# Side-chain replacements in a minibinder for dehydratase CTB10

The target is dehydratase CTB10 from Mycosphaerellaceae, or possibly one domain of it: MGSIGEPNRLLCWSIYVTKKPDQSEEDHHNHVSKVNAPMMIPFLKKYGIVRYTVKHNDAHSKPKQAALMAGQPEENVLAYDTVFEMIVKDIESIQTMQKDEEFLRTTIPDHFNFADMTRSKGSLTWIEEFTF

The starting design is a 67-residue minibinder: MTEEEKYEKMKEMYQEILDRLEEEYEKRPELVKELEEKFKKMKEAIDEKDFIAFLKTAMSVLAELNR

Backbone model:
Amino acid sequence: MGSIGEPNRLLCWSIYVTKKPDQSEEDHHNHVSKVNAPMMIPFLKKYGIVRYTVKHNDAHSKPKQAALMAGQPEENVLAYDTVFEMIVKDIESIQTMQKDEEFLRTTIPDHFNFADMTRSKGSLTWIEEFTF
Amino acid sequence: MTEEEKYEKMKEMYQEILDRLEEEYEKRPELVKELEEKFKKMKEAIDEKDFIAFLKTAMSVLAELNR
């Protein structure tokens, strides 16, 4: 490791979301794409989020994931429907955004329209990229 | 959202968080004592109809429950 004292690493904050039990997969993912994610854009710009991605997990991917890990117990597969990922230089960007009154008033309450908020899980990682 | 819709959502989310705590209790019984003050703050925010204060506390509680 050549980065002594000054690692210049990007962080990835991932939020794993479960859809509402009474909502179809299609409605959940459409709301995320067409309503919730666009609401995020002004805040992502305001707080300098480096990259924002939404990963959709549905009937297209779930059987393929099961095939990749065939023979393994079900608990070895993460249970979620959508992952929101924010790439940042420092967590302060996220922490400051989480305190923004407009964000709390508009964007966070929209989660009641597509997510079971009591089942959401988070992780924070740093990113190392290899090219080939 | 109207003020009445916010009030109903706070009560709904509060109940869901209580249900989630009951699910976690058998694995982590210390959670009841550790989160007691935050549950008190959520209830106070509901009584005062302070939606933003509620959300800040609720998200903190959910983070602990989902650890």
């Amino acid at each position: 490791m050549g980065s002594i004292g000054e690692p210049n690493r990007l962080l990835c904050w991932s939020i794993y979301v479960t859809k509402k039990p009474d909502q179809s997969e299609e409605d959940h993912h459409n709301h995320v794409s067409k309503v919730n994610a666009p609401m995020m854009i002004p805040f992502l710009k305001k707080y300098g989020i480096v990259r924002y991605t939404v990963k959709h997990n549905d009937a297209h991917s779930k059987p393929k994931q099961a095939a990749l890990m065939a023979g393994q117990p079900e608990e070895n597969v993460l249970a979620y429907d959508t992952v929101f990922e924010m790439i940042v230089k420092d967590i302060e960007s996220i922490q400051t955004m989480q305190k923004d009154e407009e964000f709390l008033r508009t964007t966070i309450p929209d989660h009641f329209n597509f997510a079971d908020m009591t089942r959401s899980k988070g992780s924070l990682t740093w990113i190392e990229e290899f090219t080939f | 959202m109207t003020e009445e819709e916010k009030y109903e959502k706070m009560k709904e989310m509060y109940q869901e968080i209580l249900d989630r705590l009951e699910e976690e209790y058998e694995k982590r019984p210390e959670l009841v004592k550790e989160l007691e003050e935050k549950f008190k703050k959520m209830k106070e925010a509901i009584d005062e109809k302070d939606f933003i204060a509620f959300l800040k506390t609720a998200m903190s509680v959910l983070a602990e429950l989902n650890r």

The site combines a helical stretch of the target, from K99 to N113, with the loop that follows it and leads into a strand at K121. The binder meets this surface with its first and third helices. All structures here are computed, and every verdict on binding is drawn from those models rather than from measurement.

Each trial modifies the best design so far, and its replacements carry forward only if predicted binding improves.

Trial 1. Binder R20, in helix 1, hydrogen-bonds to the backbone of target T118, while N66, in helix 3, only grazes target M117 through K121. With R20Q and N66Q, does binding drop? Prediction: yes, it drops. The variant cannot be placed reliably on the target. Losing the arginine's hydrogen bond may contribute, but the two effects cannot be separated.

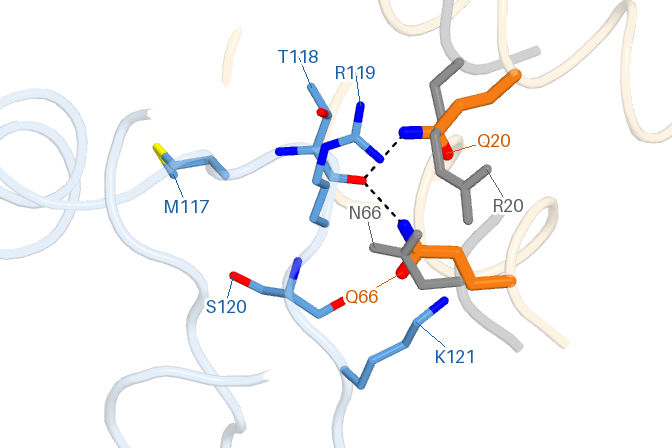
R20Q and N66Q beside target M117 through K121, with old side chains in gray, new ones in orange and target residues in blue. Dashes in these pictures mark polar contacts in a single prediction; only those that persist from model to model count as bonds in the text.

Trial 2. Binder K56, in helix 3, forms a salt bridge with target E101 and rests against L104. Might K56M be expected to bind more poorly? Prediction: yes, poorer binding is expected. No dependable binding arrangement emerges. Methionine has similar reach but no charge, which suggests that a positive group helps here.

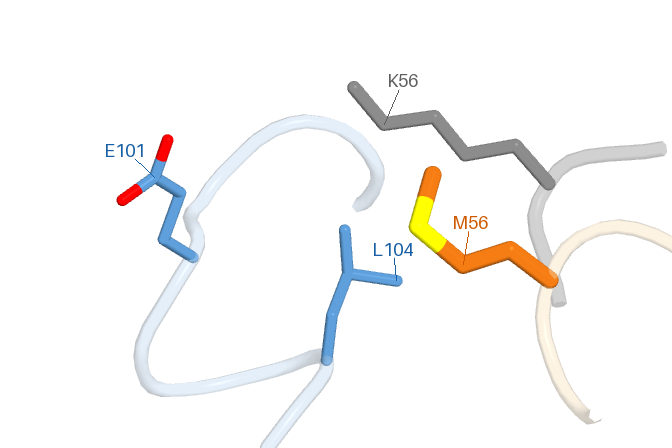
K56M beside target E101 and L104.

Trial 3. Binder K9, in helix 1, lies against target F112. Which binds more tightly, the K9E variant or the starting design? Prediction: the starting design. The modelled complex is too uncertain to show why, though a shorter, negative side chain may suit this spot less well.

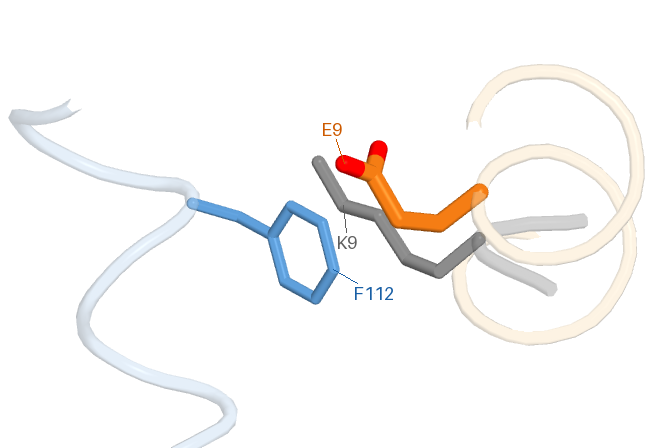
K9E beside target F112.

Trial 4. M1, at the binder's tip, brushes target P109, and binder K56 touches target E101 and L104. Judge M1Q with K56I: does binding drop? Prediction: yes, it drops. Again the binder's placement is uncertain. The result fits a cost for removing the charge at position 56, although M1Q could share the blame.

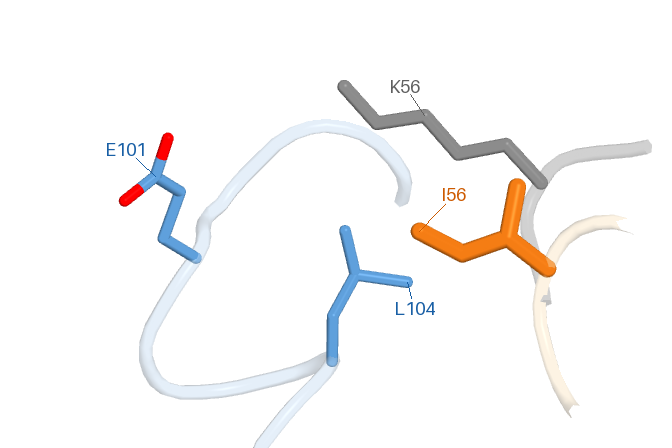
K56I beside target E101 and L104.

Trial 5. Binder K6, in helix 1, has no consistent contact with the target. Might K6E bind more poorly? Prediction: no, it should bind far better. E6 forms a salt bridge with target R105, where the lysine may have been repelled. Elsewhere, binder R20 pairs with target D116 and binder N66 meets target R119, while binder K56 loses both its contacts and L55 leaves target I108. K6E carries forward.

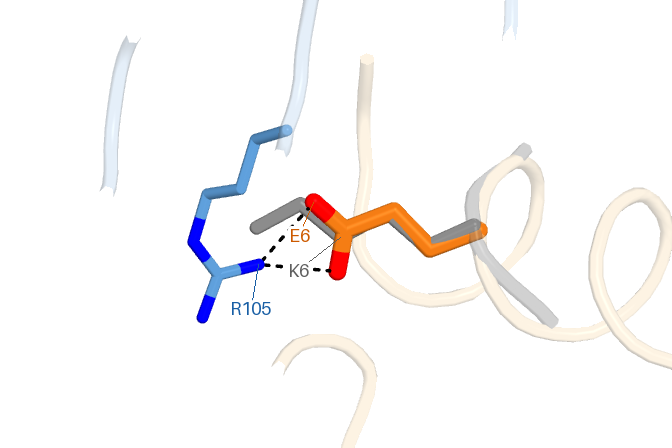
K6E beside target R105, with the old binder laid onto the new pose.

Trial 6. Binder I52, in helix 3, nestles against target E101, L104 and R105. Compare I52F with the best design so far: which binds more tightly? Prediction: the best design so far, by a wide margin. F52 still touches E101 and R105 but loses L104, so a flat ring probably fits here less well than a compact aliphatic group.

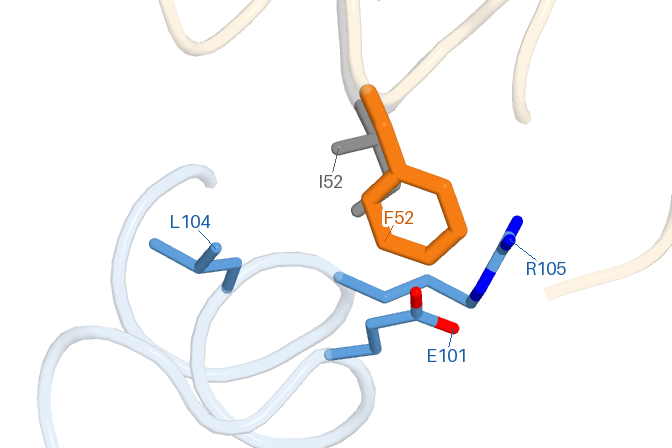
I52F beside target E101, L104 and R105.

Trial 7. In helix 3, binder L55 touches target L104 and P109, while A58 makes no lasting contact. With L55I and A58M, does binding drop? Prediction: no, it climbs. I55 sits against target L104 and I108, and M58 reaches F112, which binder L62 now leaves. Binder K56 regains target L104, and N66 adds a hydrogen bond to the backbone of target M117. The pair plausibly covers the hydrophobic patch better, and both replacements are kept.

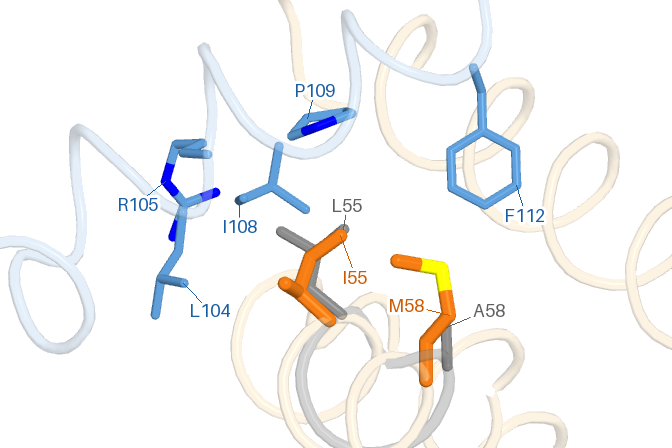
L55I and A58M beside target L104, I108, P109 and F112.

Trial 8. K49, in a binder loop, has no regular target partner, while F51, in helix 3, leans on target R105 and P109. Might K49R with F51M bind more poorly? Prediction: no, binding should be similar. R49 remains outside the interface and M51 keeps both contacts, so methionine seems able to stand in for the ring. Neither replacement is kept.

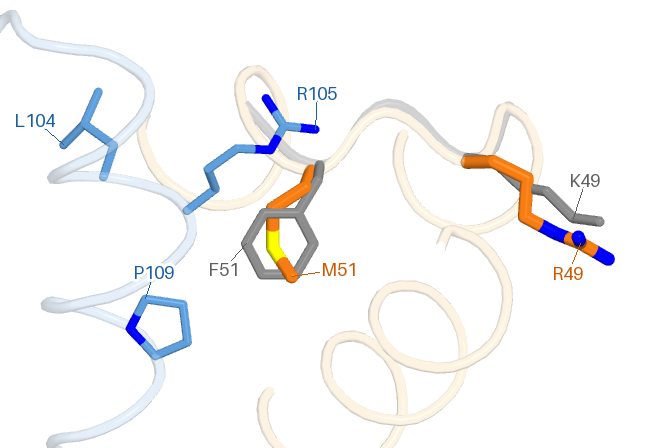
K49R and F51M with target L104, R105 and P109.

Trial 9. Binder K9 now touches target P109 and hydrogen-bonds to N113, and binder F51 still spans target R105 and P109. Which binds more tightly, K9V with F51I or the best design so far? Prediction: the best design so far. V9 loses the hydrogen bond and hardly reaches P109, while I51 retains only R105. Shorter reach at either position could explain the decline.

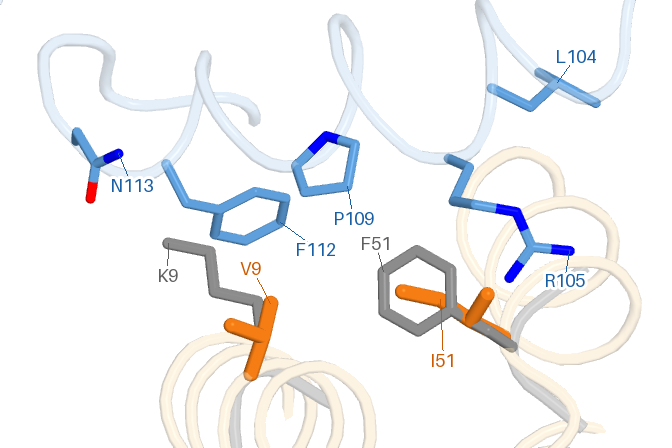
K9V and F51I beside target R105, P109, F112 and N113.

Trial 10. Binder E6 holds its salt bridge with target R105. Judge E6Q: does binding drop? Prediction: no, it holds steady. Neutral Q6 only skims R105, which suggests that the large gain from K6E owes more to removing a positive charge than to making the bridge. E6 stays.

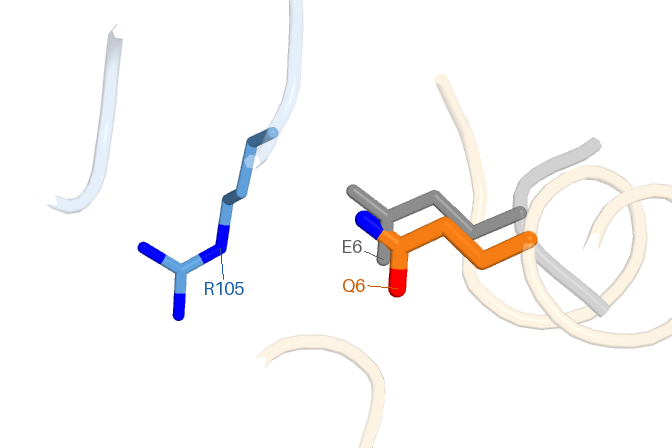
E6Q beside target R105.

Trial 11. Binder N66 hydrogen-bonds along the target loop at M117, R119 and the adjoining K121, and binder K9 engages target P109 and N113. Might K9F with N66H bind more poorly? Prediction: yes, poorer binding is expected. F9 touches target P109 and F112 without bonding to N113. H66 settles against target R119 and S120, bonding only to the backbone of S120. Lost hydrogen bonds at either position may outweigh the new packing.

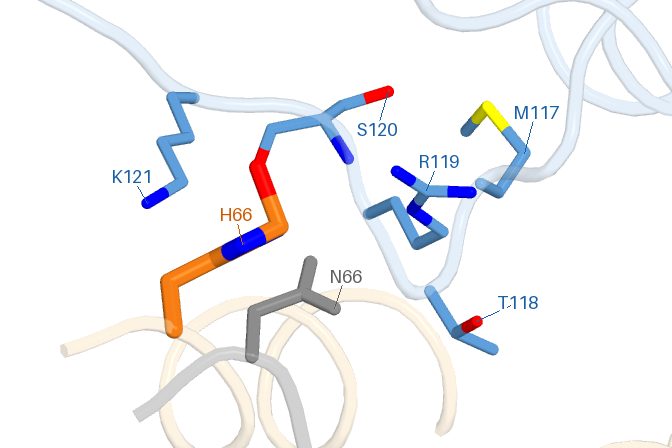
N66H beside target M117 through K121.

Trial 12. E6D shortens the binder side chain that pairs with target R105 by one carbon. Which binds more tightly, this variant or the best design so far? Prediction: the best design so far. D6 keeps the salt bridge, but binder K9 loses its bond to target N113 and binder I52 loses target R105. Maintaining the bridge with a shorter arm may pull other contacts out of place.

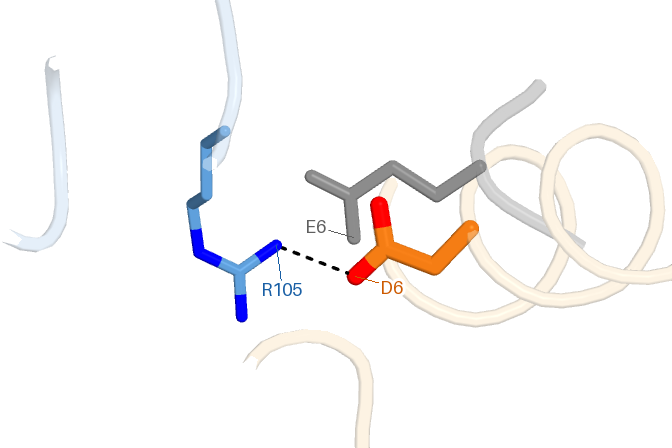
E6D beside target R105.

Trial 13. Binder I52 touches target E101, L104 and R105, while binder N66 bonds along the target loop. With I52K and N66W, does binding drop? Prediction: yes, it drops sharply. K52 gains a salt bridge with E101 but gives up L104 and R105. W66 touches target T118 and keeps only the hydrogen bond to M117. The new charge pair apparently cannot offset the combined loss of packing and hydrogen bonds.

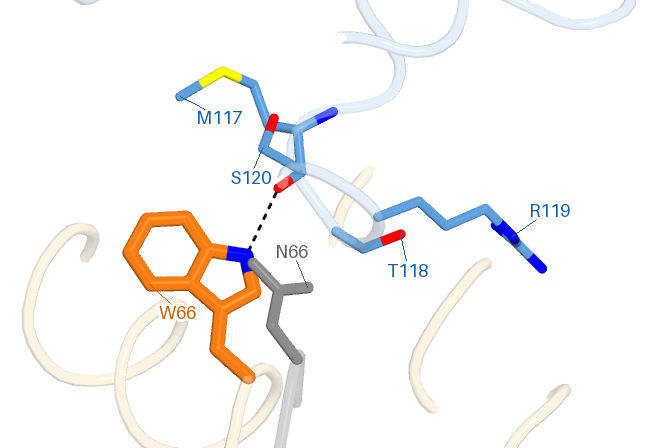
N66W beside target M117 through S120.

Trial 14. Binder Y25, in helix 1, makes no persistent target contact, and K56 touches only target L104. Might Y25K with K56R bind more poorly? Prediction: no, it should bind better. R56 keeps L104 and adds a hydrogen bond to the backbone of target K99, while K25 stays out of the interface. Arginine's longer reach is a plausible explanation, but an indirect effect of Y25K cannot be excluded. Both carry forward.

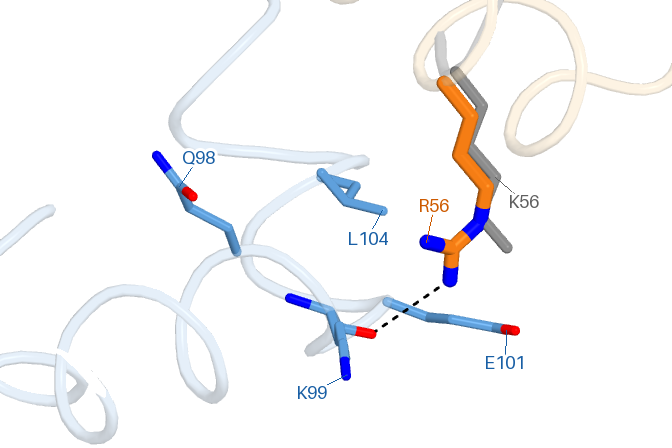
K56R beside target Q98, K99, E101 and L104.

Trial 15. Binder I52 still meets target E101, L104 and R105, whereas A63, later in helix 3, has no settled contact. Which binds more tightly, I52L with A63P or the best design so far? Prediction: neither, they look equivalent. L52 loses L104, P63 finds no partner, and binder R56 trades target K99 for a salt bridge with E101. Since F52 also loses L104, its penalty may have more to do with bulk. Proline usually strains a helix, and the contacts do not explain its tolerance here. The pair is not kept.

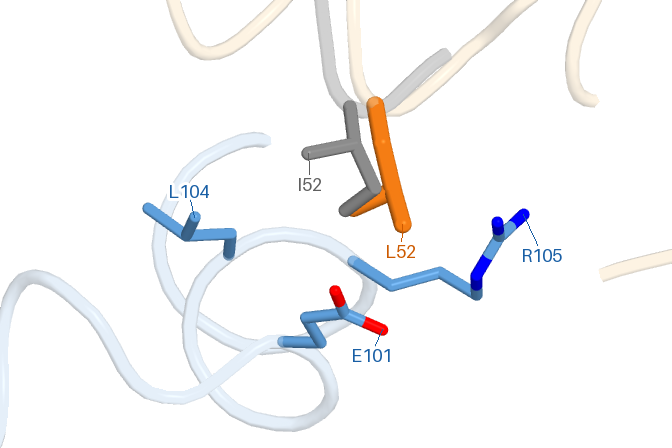
I52L beside target E101, L104 and R105.

Trial 16. Binder R20 hydrogen-bonds to both the backbone and side chain of target T118 and lies along R119. Binder I55 covers target L104 and I108. Judge R20L with I55A: does binding drop? Prediction: yes, by a large margin. L20 touches T118 without hydrogen bonds, A55 no longer reaches I108, and the salt bridge from binder E23 to target R119 disappears. Weakening both parts of the site at once may account for the size of the loss.

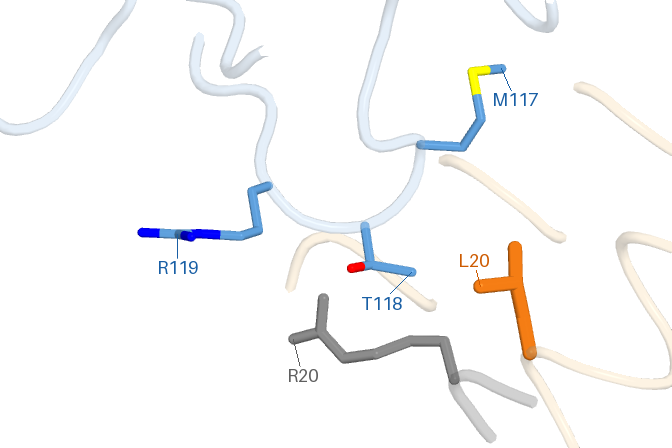
R20L beside target M117, T118 and R119.

Trial 17. R20H alone replaces the binder arginine that bonds to target T118 and sits near the positive charge of R119. Might it bind more poorly? Prediction: yes, poorer binding is expected. H20 bonds to the side chain of T118 but not its backbone, and binder E23 again loses its salt bridge. Arginine's reach and hydrogen bonding seem worth the nearby like charge.

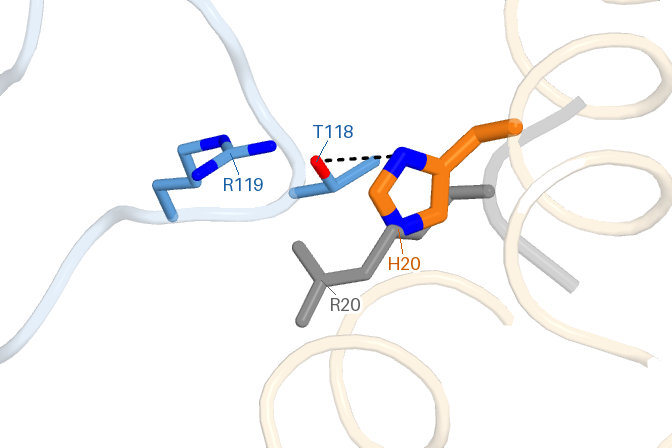
R20H beside target T118 and R119.

Trial 18. Binder E6 pairs with target R105, and binder K9 contacts target P109 and N113. Which binds more tightly, E6D with K9A or the best design so far? Prediction: the best design so far, by a long way. D6 retains the bridge, but A9 makes no stable contact and binder M1 leaves target P109. The loss exceeds that of E6D alone on an earlier design, suggesting that K9 matters too.

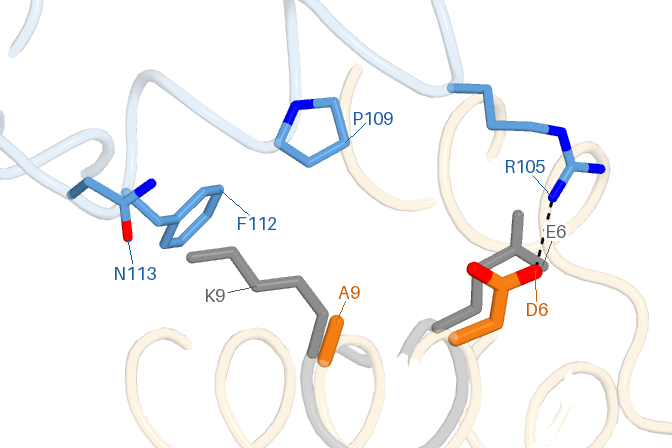
E6D and K9A beside target R105, P109, F112 and N113.

The best design overall comes from trial 14 and carries K6E, Y25K, L55I, K56R and A58M. Its interface is modelled with confidence, and it is predicted to bind far better than the start.

Its sequence is: MTEEEEYEKMKEMYQEILDRLEEEKEKRPELVKELEEKFKKMKEAIDEKDFIAFIRTMMSVLAELNR

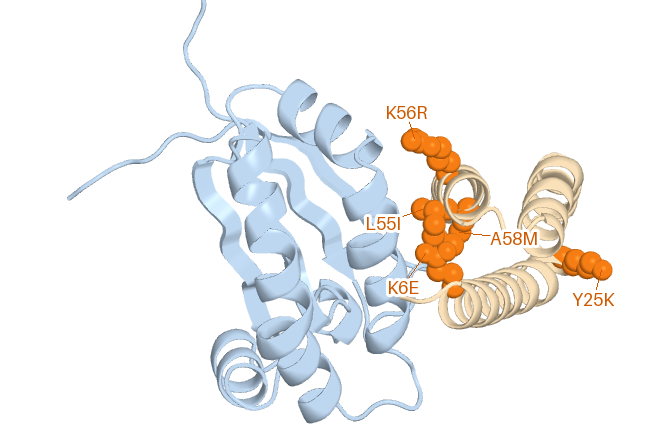
The whole final complex, with the target in pale blue, the binder in pale orange and side chains that differ from the start as orange spheres.

For this target, the predictions favor a hydrophobic center with polar contacts around it. Binder M13, F51, I52, I55, M58, M59 and L62 cover the patch formed by target L104, I108, P109 and F112. Position 52 appears to want a branched aliphatic residue, position 51 accepts phenylalanine or methionine, and I55 and M58 are favored as a pair.

Around that center, the models prefer glutamate or glutamine at binder position 6, facing target R105, and lysine at 9, reaching target N113. They favor arginine at 20 for target T118 and a long, positive side chain at 56 near target K99 and E101. Asparagine at 66 suits the backbone of the target loop, though it is never varied alone.

The predictions argue against lysine or aspartate at binder position 6, glutamate at 9, histidine at 20, phenylalanine at 52 and methionine at 56. With less certainty, because the evidence comes from paired replacements, they also discourage nonpolar residues at 9 or 20, lysine at 52, alanine at 55 and bulky rings at 66.